# Tuning a nanobody against a Burkholderiaceae periplasmic protein

The target was a periplasmic protein from the bacterial family Burkholderiaceae, or possibly one domain of it. The site spanned several β-strands and nearby loops, with a mix of hydrophobic and polar side chains.

Target sequence: MIITFASQPPVYQGDVPSLTFAAFADGEHIACTISAEALEDHFGAASWREEDLQQAFESHRSSIEGAAEHVLSRVGGTSTSVMLRSGFFRFREARAQTSSSRA

The binder was a 118-residue nanobody, whose framework carries the recognition loops CDR1, CDR2 and CDR3.

Starting sequence: QVQLVESGGGLVQAGGSLRLSCVVSGSIDNTYVMGWYRQAPGKQRELVAAIDTYGGTQYVDSVKGRFTISKDNAKKTVYLQMNSLKPEDTADYFCNLFLLTPTGRDVWGQGTQVTVSS

Here is the predicted structure of the unmutated complex.
């Protein structure tokens, strides 16, 4: 599966504070959304205001796209959308700490 | 309600050129990605080229340097200029519009056949 991402700025969704960006996976488009909470908790967003969310996203674009790529690789490409919430990133951090942490 | 109408397909000799057009009817209120996809008999549909709202482009490696995607916003038309055509470019070519909403939504054209003979 080959996954690439559109380079345009992500789209702010005010109803569910989040940013949406496009992925291309094996001839399919997928809407990838990252919540404002995840951007604040894991990527340094100063607030949930659009400009702060956009700045956090752009500052960590490769990490966020990498997380989306990982999720898309597991799902197998039948979904038209993927949502990245704070819980997903907390789980990844917990696993990374367990693996690299030494007493 | 958005509809896409492709044109410009046909039969062409290897080394030749074609230009595909995709006219968008209706209103688009969202950020989008448009693209050209192709499907050869017995194969899965693959992305050929994409263009975003801001003019950023992507191409599959097999067409880089030979194909060019472009758009004319005034005419609501996306083009695919195909140069140096090869028999392996033979396929149905589909225009796609992807609306960038949290659920995502594709609009597909009906396709236009490109046949490249040796």
């Amino acid at each position: 599966m080959i996954i690439t991402f559109a380079s345009q700025p992500p789209v702010y969704q005010g109803d569910v504070p989040s940013l949406t960006f496009a992925a291309f996976a094996d001839g399919e488009h997928i809407a990838c959304t990252i919540s404002a909470e995840a951007l604040e908790d894991h990527f340094g967003a100063a607030s949930w205001r659009e400009e702060d969310l956009q700045q956090a996203f752009e500052s960590h674009r490769s990490s966020i796209e990498g997380a989306a790529e990982h999720v898309l690789s597991r799902v197998g490409g039948t979904s038209t959308s993927v949502m990245l919430r704070s819980g997903f990133f907390r789980f990844r951090e917990a696993r990374a700490q367990t693996s690299s942490s030494r007493a | 309600q958005v509809q896409l109408v492709e044109s410009g397909g046909g039969l062409v000799q290897a080394g030749g050129s074609l230009r595909l057009s995709c006219v968008v009817s209706g209103s688009i209120d969202n950020t989008y990605v448009m693209g050209w996809y192709r499907q050869a008999p017995g194969k899965q549909r693959e992305l050929v080229a994409a263009i975003d709202t801001y003019g950023g482009t992507q191409y599959v490696d097999s067409v880089k340097g030979r194909f060019t995607i472009s758009k004319d916003n005034a005419k609501k038309t996306v083009y695919l200029q195909m140069n140096s055509l090869k028999p392996e470019d033979t396929a149905d070519y589909f225009c796609n519009l992807f609306l960038l909403t949290p659920t995502g939504r594709d609009v597909w054209g009906q396709g236009t056949q490109v046949t490249v003979s040796s």

All structures and shifts in binding were predicted by computation, and none was confirmed by measurement. Residues are numbered sequentially along each chain, not by an antibody scheme. Each variant was built on the best design so far, called the baseline.

## Thr53→Arg + Leu100→Ile

In CDR2, Thr53 made a backbone hydrogen bond to target Gln8, while Leu100 in CDR3 lay against target Val11, Thr20, Phe21 and Ala22. For this variant, predicted affinity improved, and it became the baseline.

Arg53 had no lasting contact. Ile100 kept target Val11 and Thr20 and added a backbone hydrogen bond to Gln13. Its β-branched shape may suit an extended backbone beside these strands, but neither change was tested alone.

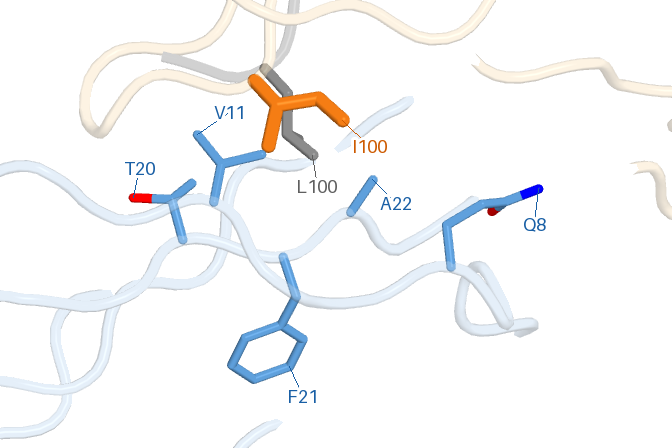
Leu100→Ile, with the old side chain in gray, the new one in orange, and target residues including Val11 and Thr20 in blue. These views use one predicted model apiece and draw its polar contacts as dashes; the description keeps to bonds found in a majority of the models.

## Phe98→Met

Phe98 in CDR3 had started out covering target Ala22, His29, Ile30 and Ala31. Taken alone, Phe98→Met was predicted to bind far less tightly than the baseline and was dropped.

The complex could not be modelled reliably, so no new contacts were available to explain the loss.

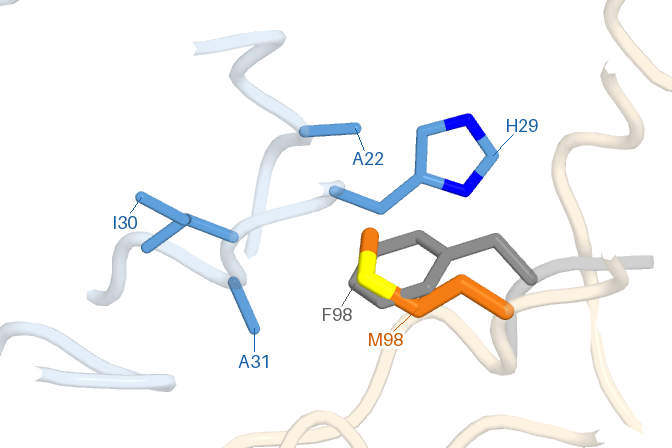
Phe98→Met beside target Ala22, His29, Ile30 and Ala31.

## Asp106→Lys

Asp106 in CDR3 rested on target His29, hydrogen-bonding to its side chain and backbone. When lysine was introduced, modelled binding improved, and the change was kept.

Lys106 retained the bond to the His29 backbone and formed a salt bridge with target Glu28. Replacing a negative charge with a positive one near that glutamate probably explained the gain.

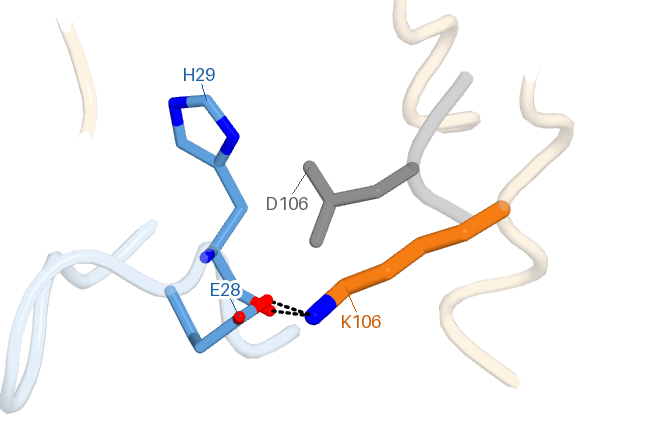
Asp106→Lys with target Glu28 and His29.

## Gln58→Ala

Gln58 in CDR2 only grazed target Phe24. For the alanine variant, predicted affinity declined, so glutamine stayed.

Ala58 made no steady contact. Losing so faint a touch hardly explained the decline.

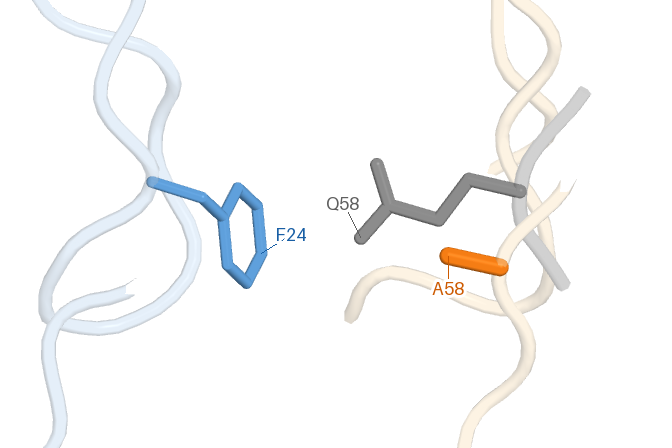
Gln58→Ala near target Phe24.

## Phe98→Trp

The binder's Phe98 now sat against target His29, Ile30 and Ala31. On its own, Phe98→Trp was expected to bind much less tightly than the baseline and was discarded.

Trp98 touched the same residues plus target Ala22, but binder Lys106 lost its bond to the His29 backbone. The larger ring may have crowded that neighboring interaction.

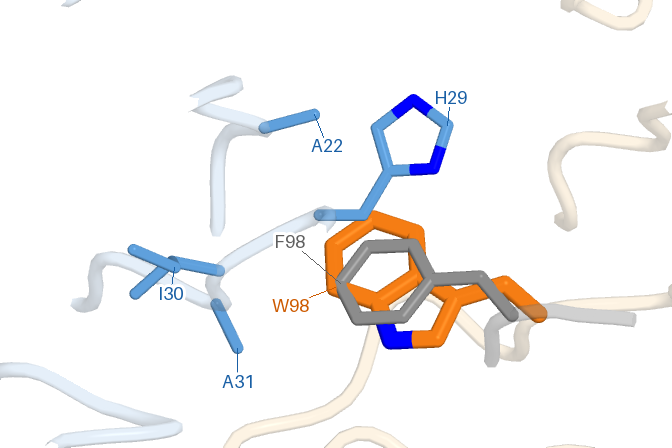
Phe98→Trp with target Ala22, His29, Ile30 and Ala31.

## Thr103→Asn

Thr103 in CDR3 brushed target Thr80 and Ser81. With asparagine introduced, computed binding stayed about the same, and the baseline stood.

Asn103 found no regular partner, suggesting that those peripheral contacts contributed little.

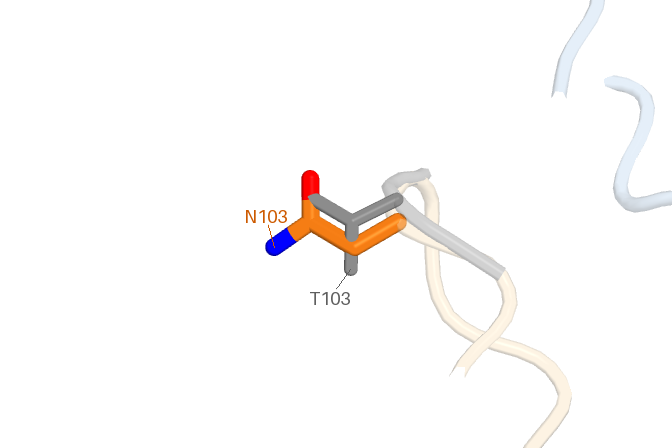
Thr103→Asn, with no target residue close enough to draw.

## Thr101→Tyr

Thr101 in CDR3 lightly touched target Gln13, Thr20 and Ala31. For the tyrosine variant, predicted affinity fell sharply, and threonine was retained.

No dependable binding arrangement emerged. A bulky ring may not fit this part of the loop, though there were no contacts to confirm that.

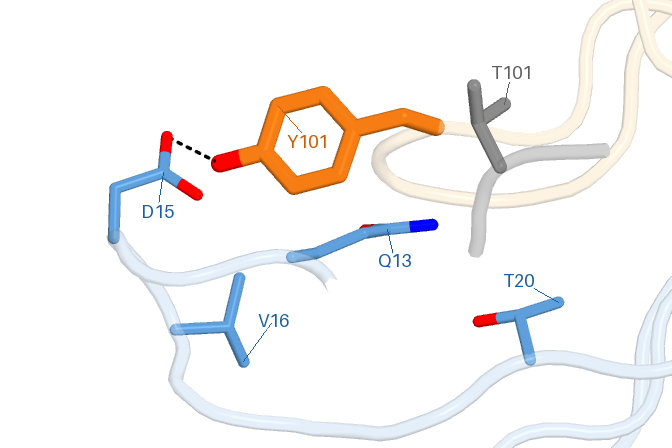
Thr101→Tyr near target Gln13, Asp15, Val16 and Thr20.

## Pro102→Phe

Pro102 in CDR3 leaned on target Gln13. Taken alone, Pro102→Phe was predicted to bind less tightly than the baseline and was set aside.

Phe102 reached target Thr33 and Met83 instead. Contacts appeared in CDR1 and CDR2, but binder Ile100 lost its backbone bond to Gln13. Proline's rigidity may have held CDR3 in position for that bond.

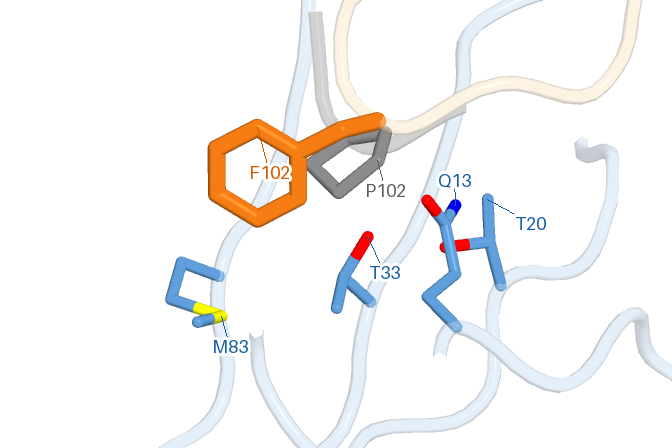
Pro102→Phe among target Gln13, Thr20, Thr33 and Met83.

## Asp52→Asn

Asp52 in CDR2 lay against target Gln8. When asparagine took its place, modelled binding was about the same, and the change was not adopted.

Asn52 kept the contact and hydrogen-bonded to Gln8. Such a bond may gain little when it merely replaces bonds to water.

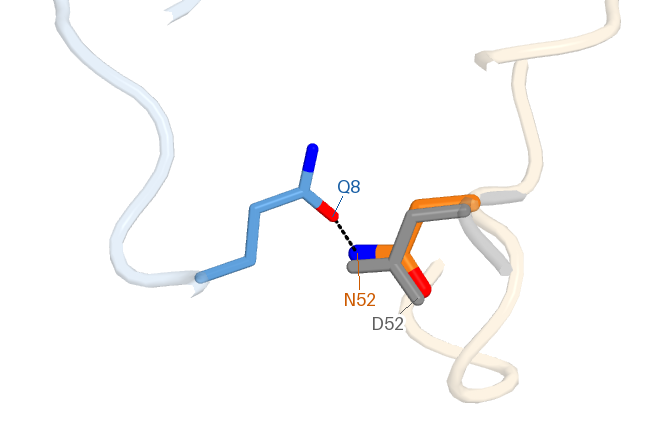
Asp52→Asn beside target Gln8.

## Ala50→Tyr + Lys106→Glu

Ala50 in CDR2 just reached target His29, while binder Lys106 engaged that residue's backbone and target Glu28. For this variant, predicted affinity declined steeply, and neither change was kept.

Tyr50 met target Ala6 and Phe24. Glu106 hydrogen-bonded to His29, but the salt bridge was gone. Repulsion from Glu28 was a plausible cause, although tyrosine's bulk could also have contributed.

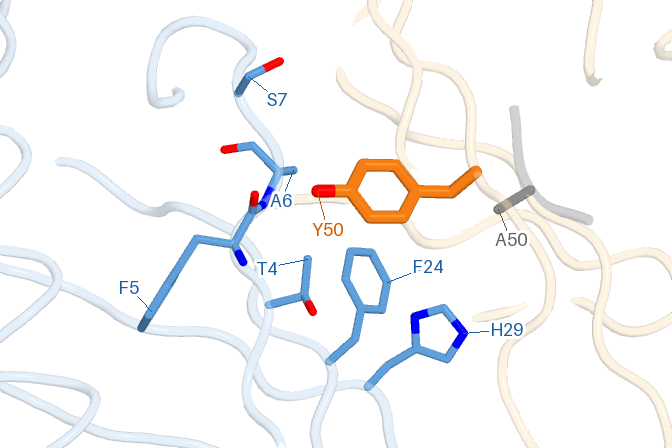
Ala50→Tyr with target residues including Ala6, Phe24 and His29.

## Gly56→Lys

Gly56 in CDR2 had no persistent contact with the target. By itself, Gly56→Lys was predicted to bind more tightly than the baseline and was carried forward.

Lys56 hydrogen-bonded to target Ser7 and lay along Gln8, while binder Asp52 gained a hydrogen bond to Gln8. The long side chain probably bridged a gap to this polar loop.

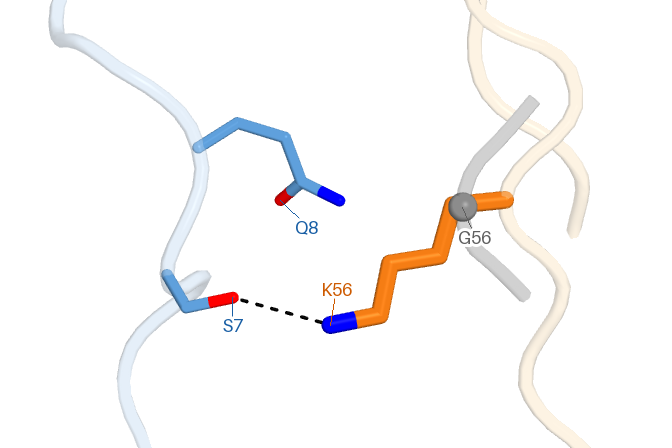
Gly56→Lys with target Ser7 and Gln8.

## Thr101→Leu + Thr103→Glu

Both CDR3 threonines made only glancing contacts, Thr101 with target Gln13, Thr20 and Ala31, and Thr103 with target Thr80 and Ser81. When both changes were introduced, computed binding weakened greatly, leaving the baseline in place.

Leu101 settled against target Val11, Gln13 and Thr20, while Glu103 had no stable partner. Binder Thr31, Asp52 and Pro102 lost interactions with target Val11, Gln8 and Gln13, respectively. Leucine may have displaced useful packing, but its effect could not be separated from glutamate's.

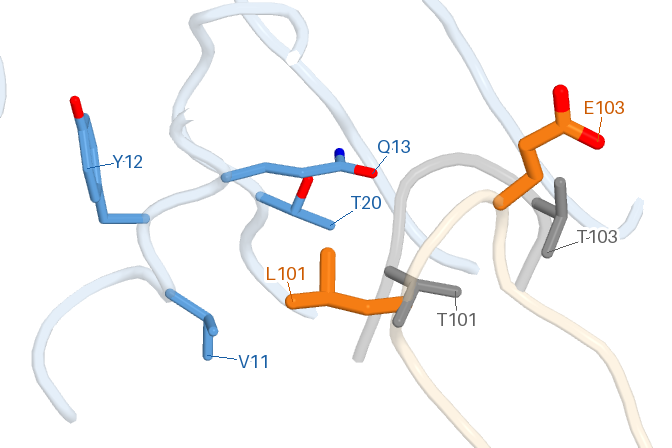
Thr101→Leu + Thr103→Glu with target Val11, Tyr12, Gln13 and Thr20.

## Asp52→Phe + Lys106→Tyr

Binder Asp52 touched and hydrogen-bonded to target Gln8, and binder Lys106 held target Glu28 and the His29 backbone. For this variant, predicted affinity dropped markedly, and both changes were rejected.

Phe52 contacted target Ala6 and Gln8, while Tyr106 rested on His29 and kept the backbone bond. The rings probably could not make up for the lost salt bridge and Gln8 hydrogen bond, though each change's share was unknown.

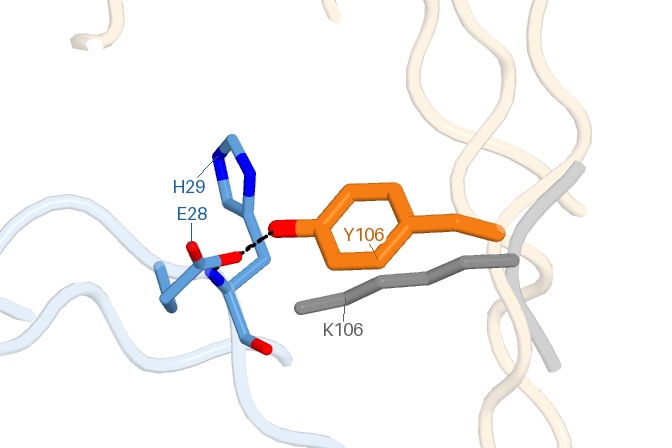
Lys106→Tyr beside target Glu28 and His29.

## Thr31→Ala + Thr101→Ile

Thr31 in CDR1 sat against target Val11, and binder Thr101 skimmed target Gln13, Thr20 and Ala31. This variant was expected to bind far less tightly than the baseline and went no further.

The new alanine lost Val11, and Ile101 only grazed target Thr20 and Ala31. Binder Tyr32 gained packing, while Asp52 lost its hydrogen bond to target Gln8. The missing Val11 contact, the extra bulk at 101, or both may have been responsible.

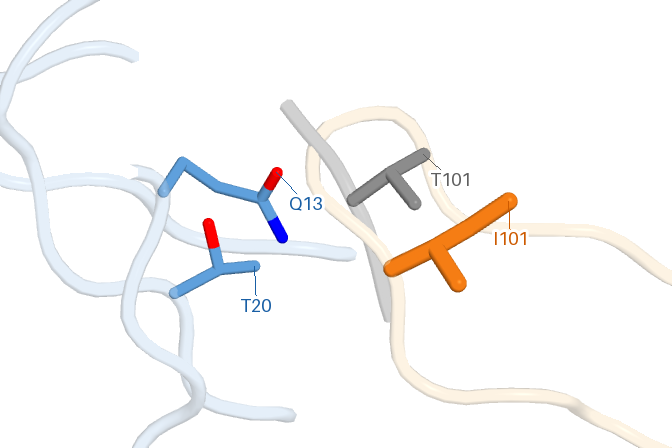
Thr101→Ile near target Gln13 and Thr20.

## Ala50→Leu + Lys56→Ser

In CDR2, Ala50 faintly touched target His29, while Lys56 engaged target Ser7 and Gln8. With both changes introduced, modelled binding weakened substantially, and the baseline remained.

Leu50 reached target Phe24, but Ser56 lost the Ser7 bond and scarcely met Gln8. Serine may have been too short or leucine too large, and this pairing could not distinguish the two.

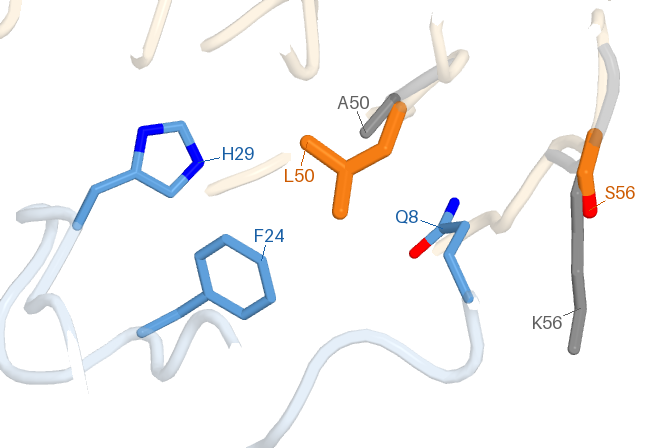
Ala50→Leu + Lys56→Ser, with the old binder laid onto the new pose beside target Gln8, Phe24 and His29.

## Gln58→Ala + Phe98→Met

Binder Gln58 now hydrogen-bonded to target His29, and binder Phe98 covered target His29, Ile30 and Ala31. For this variant, predicted affinity improved, and both changes were kept.

Ala58 nestled against target Thr4 and Phe24, while Met98 kept phenylalanine's partners and added target Ala22. Binder Val33 also reached Ala22, and framework Tyr37 hydrogen-bonded to target Glu28, although binder Asp52 lost its Gln8 bond.

Each change had fared worse alone. Trimming both side chains around His29 may have let the nanobody settle differently. However, the baseline had gained Lys56 since both earlier variants, and Lys106 since the first Phe98→Met, so that background may also have mattered.

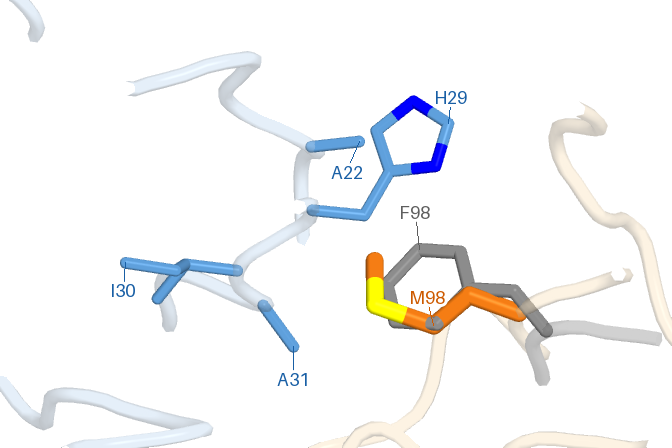
Phe98→Met among target Ala22, His29, Ile30 and Ala31.

## The final design

That last variant was the best overall, with a confidently modelled interface and far better predicted binding than the start. It carried Thr53→Arg + Gly56→Lys + Gln58→Ala + Phe98→Met + Leu100→Ile + Asp106→Lys.

Final sequence: QVQLVESGGGLVQAGGSLRLSCVVSGSIDNTYVMGWYRQAPGKQRELVAAIDRYGKTAYVDSVKGRFTISKDNAKKTVYLQMNSLKPEDTADYFCNLMLITPTGRKVWGQGTQVTVSS

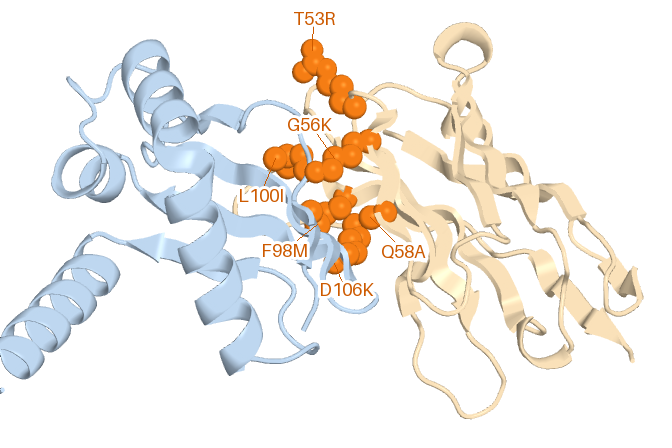
The final complex, with the target in pale blue, the binder in pale orange, and side chains that differ from the start as orange spheres.

## What this target wants

The predictions most clearly favored a positive charge at binder position 106, beside target Glu28, and a long hydrogen-bond donor at 56, reaching toward target Ser7. Nearby, position 52 accepted either aspartate or asparagine.

On the strands, they favored moderately sized hydrophobic side chains: binder Ile100 against target Val11 and Thr20, and Pro102 against target Gln13. Binder Met98, over target Ala22 and His29 through Ala31, was favored only alongside a small Ala58 with both lysines present. Framework Leu47 and Val60 helped cover target Phe24 in the final model.

The predictions disfavored tryptophan at binder position 98, tyrosine at 101 and phenylalanine at 102. Paired changes also cautioned against enlarging binder Ala50 or Thr101, trimming Thr31, or replacing either new lysine. Extra bulk often created contacts, but predicted binding suffered when the Glu28 salt bridge or the backbone hydrogen bonds at target Gln13 and His29 were lost in exchange.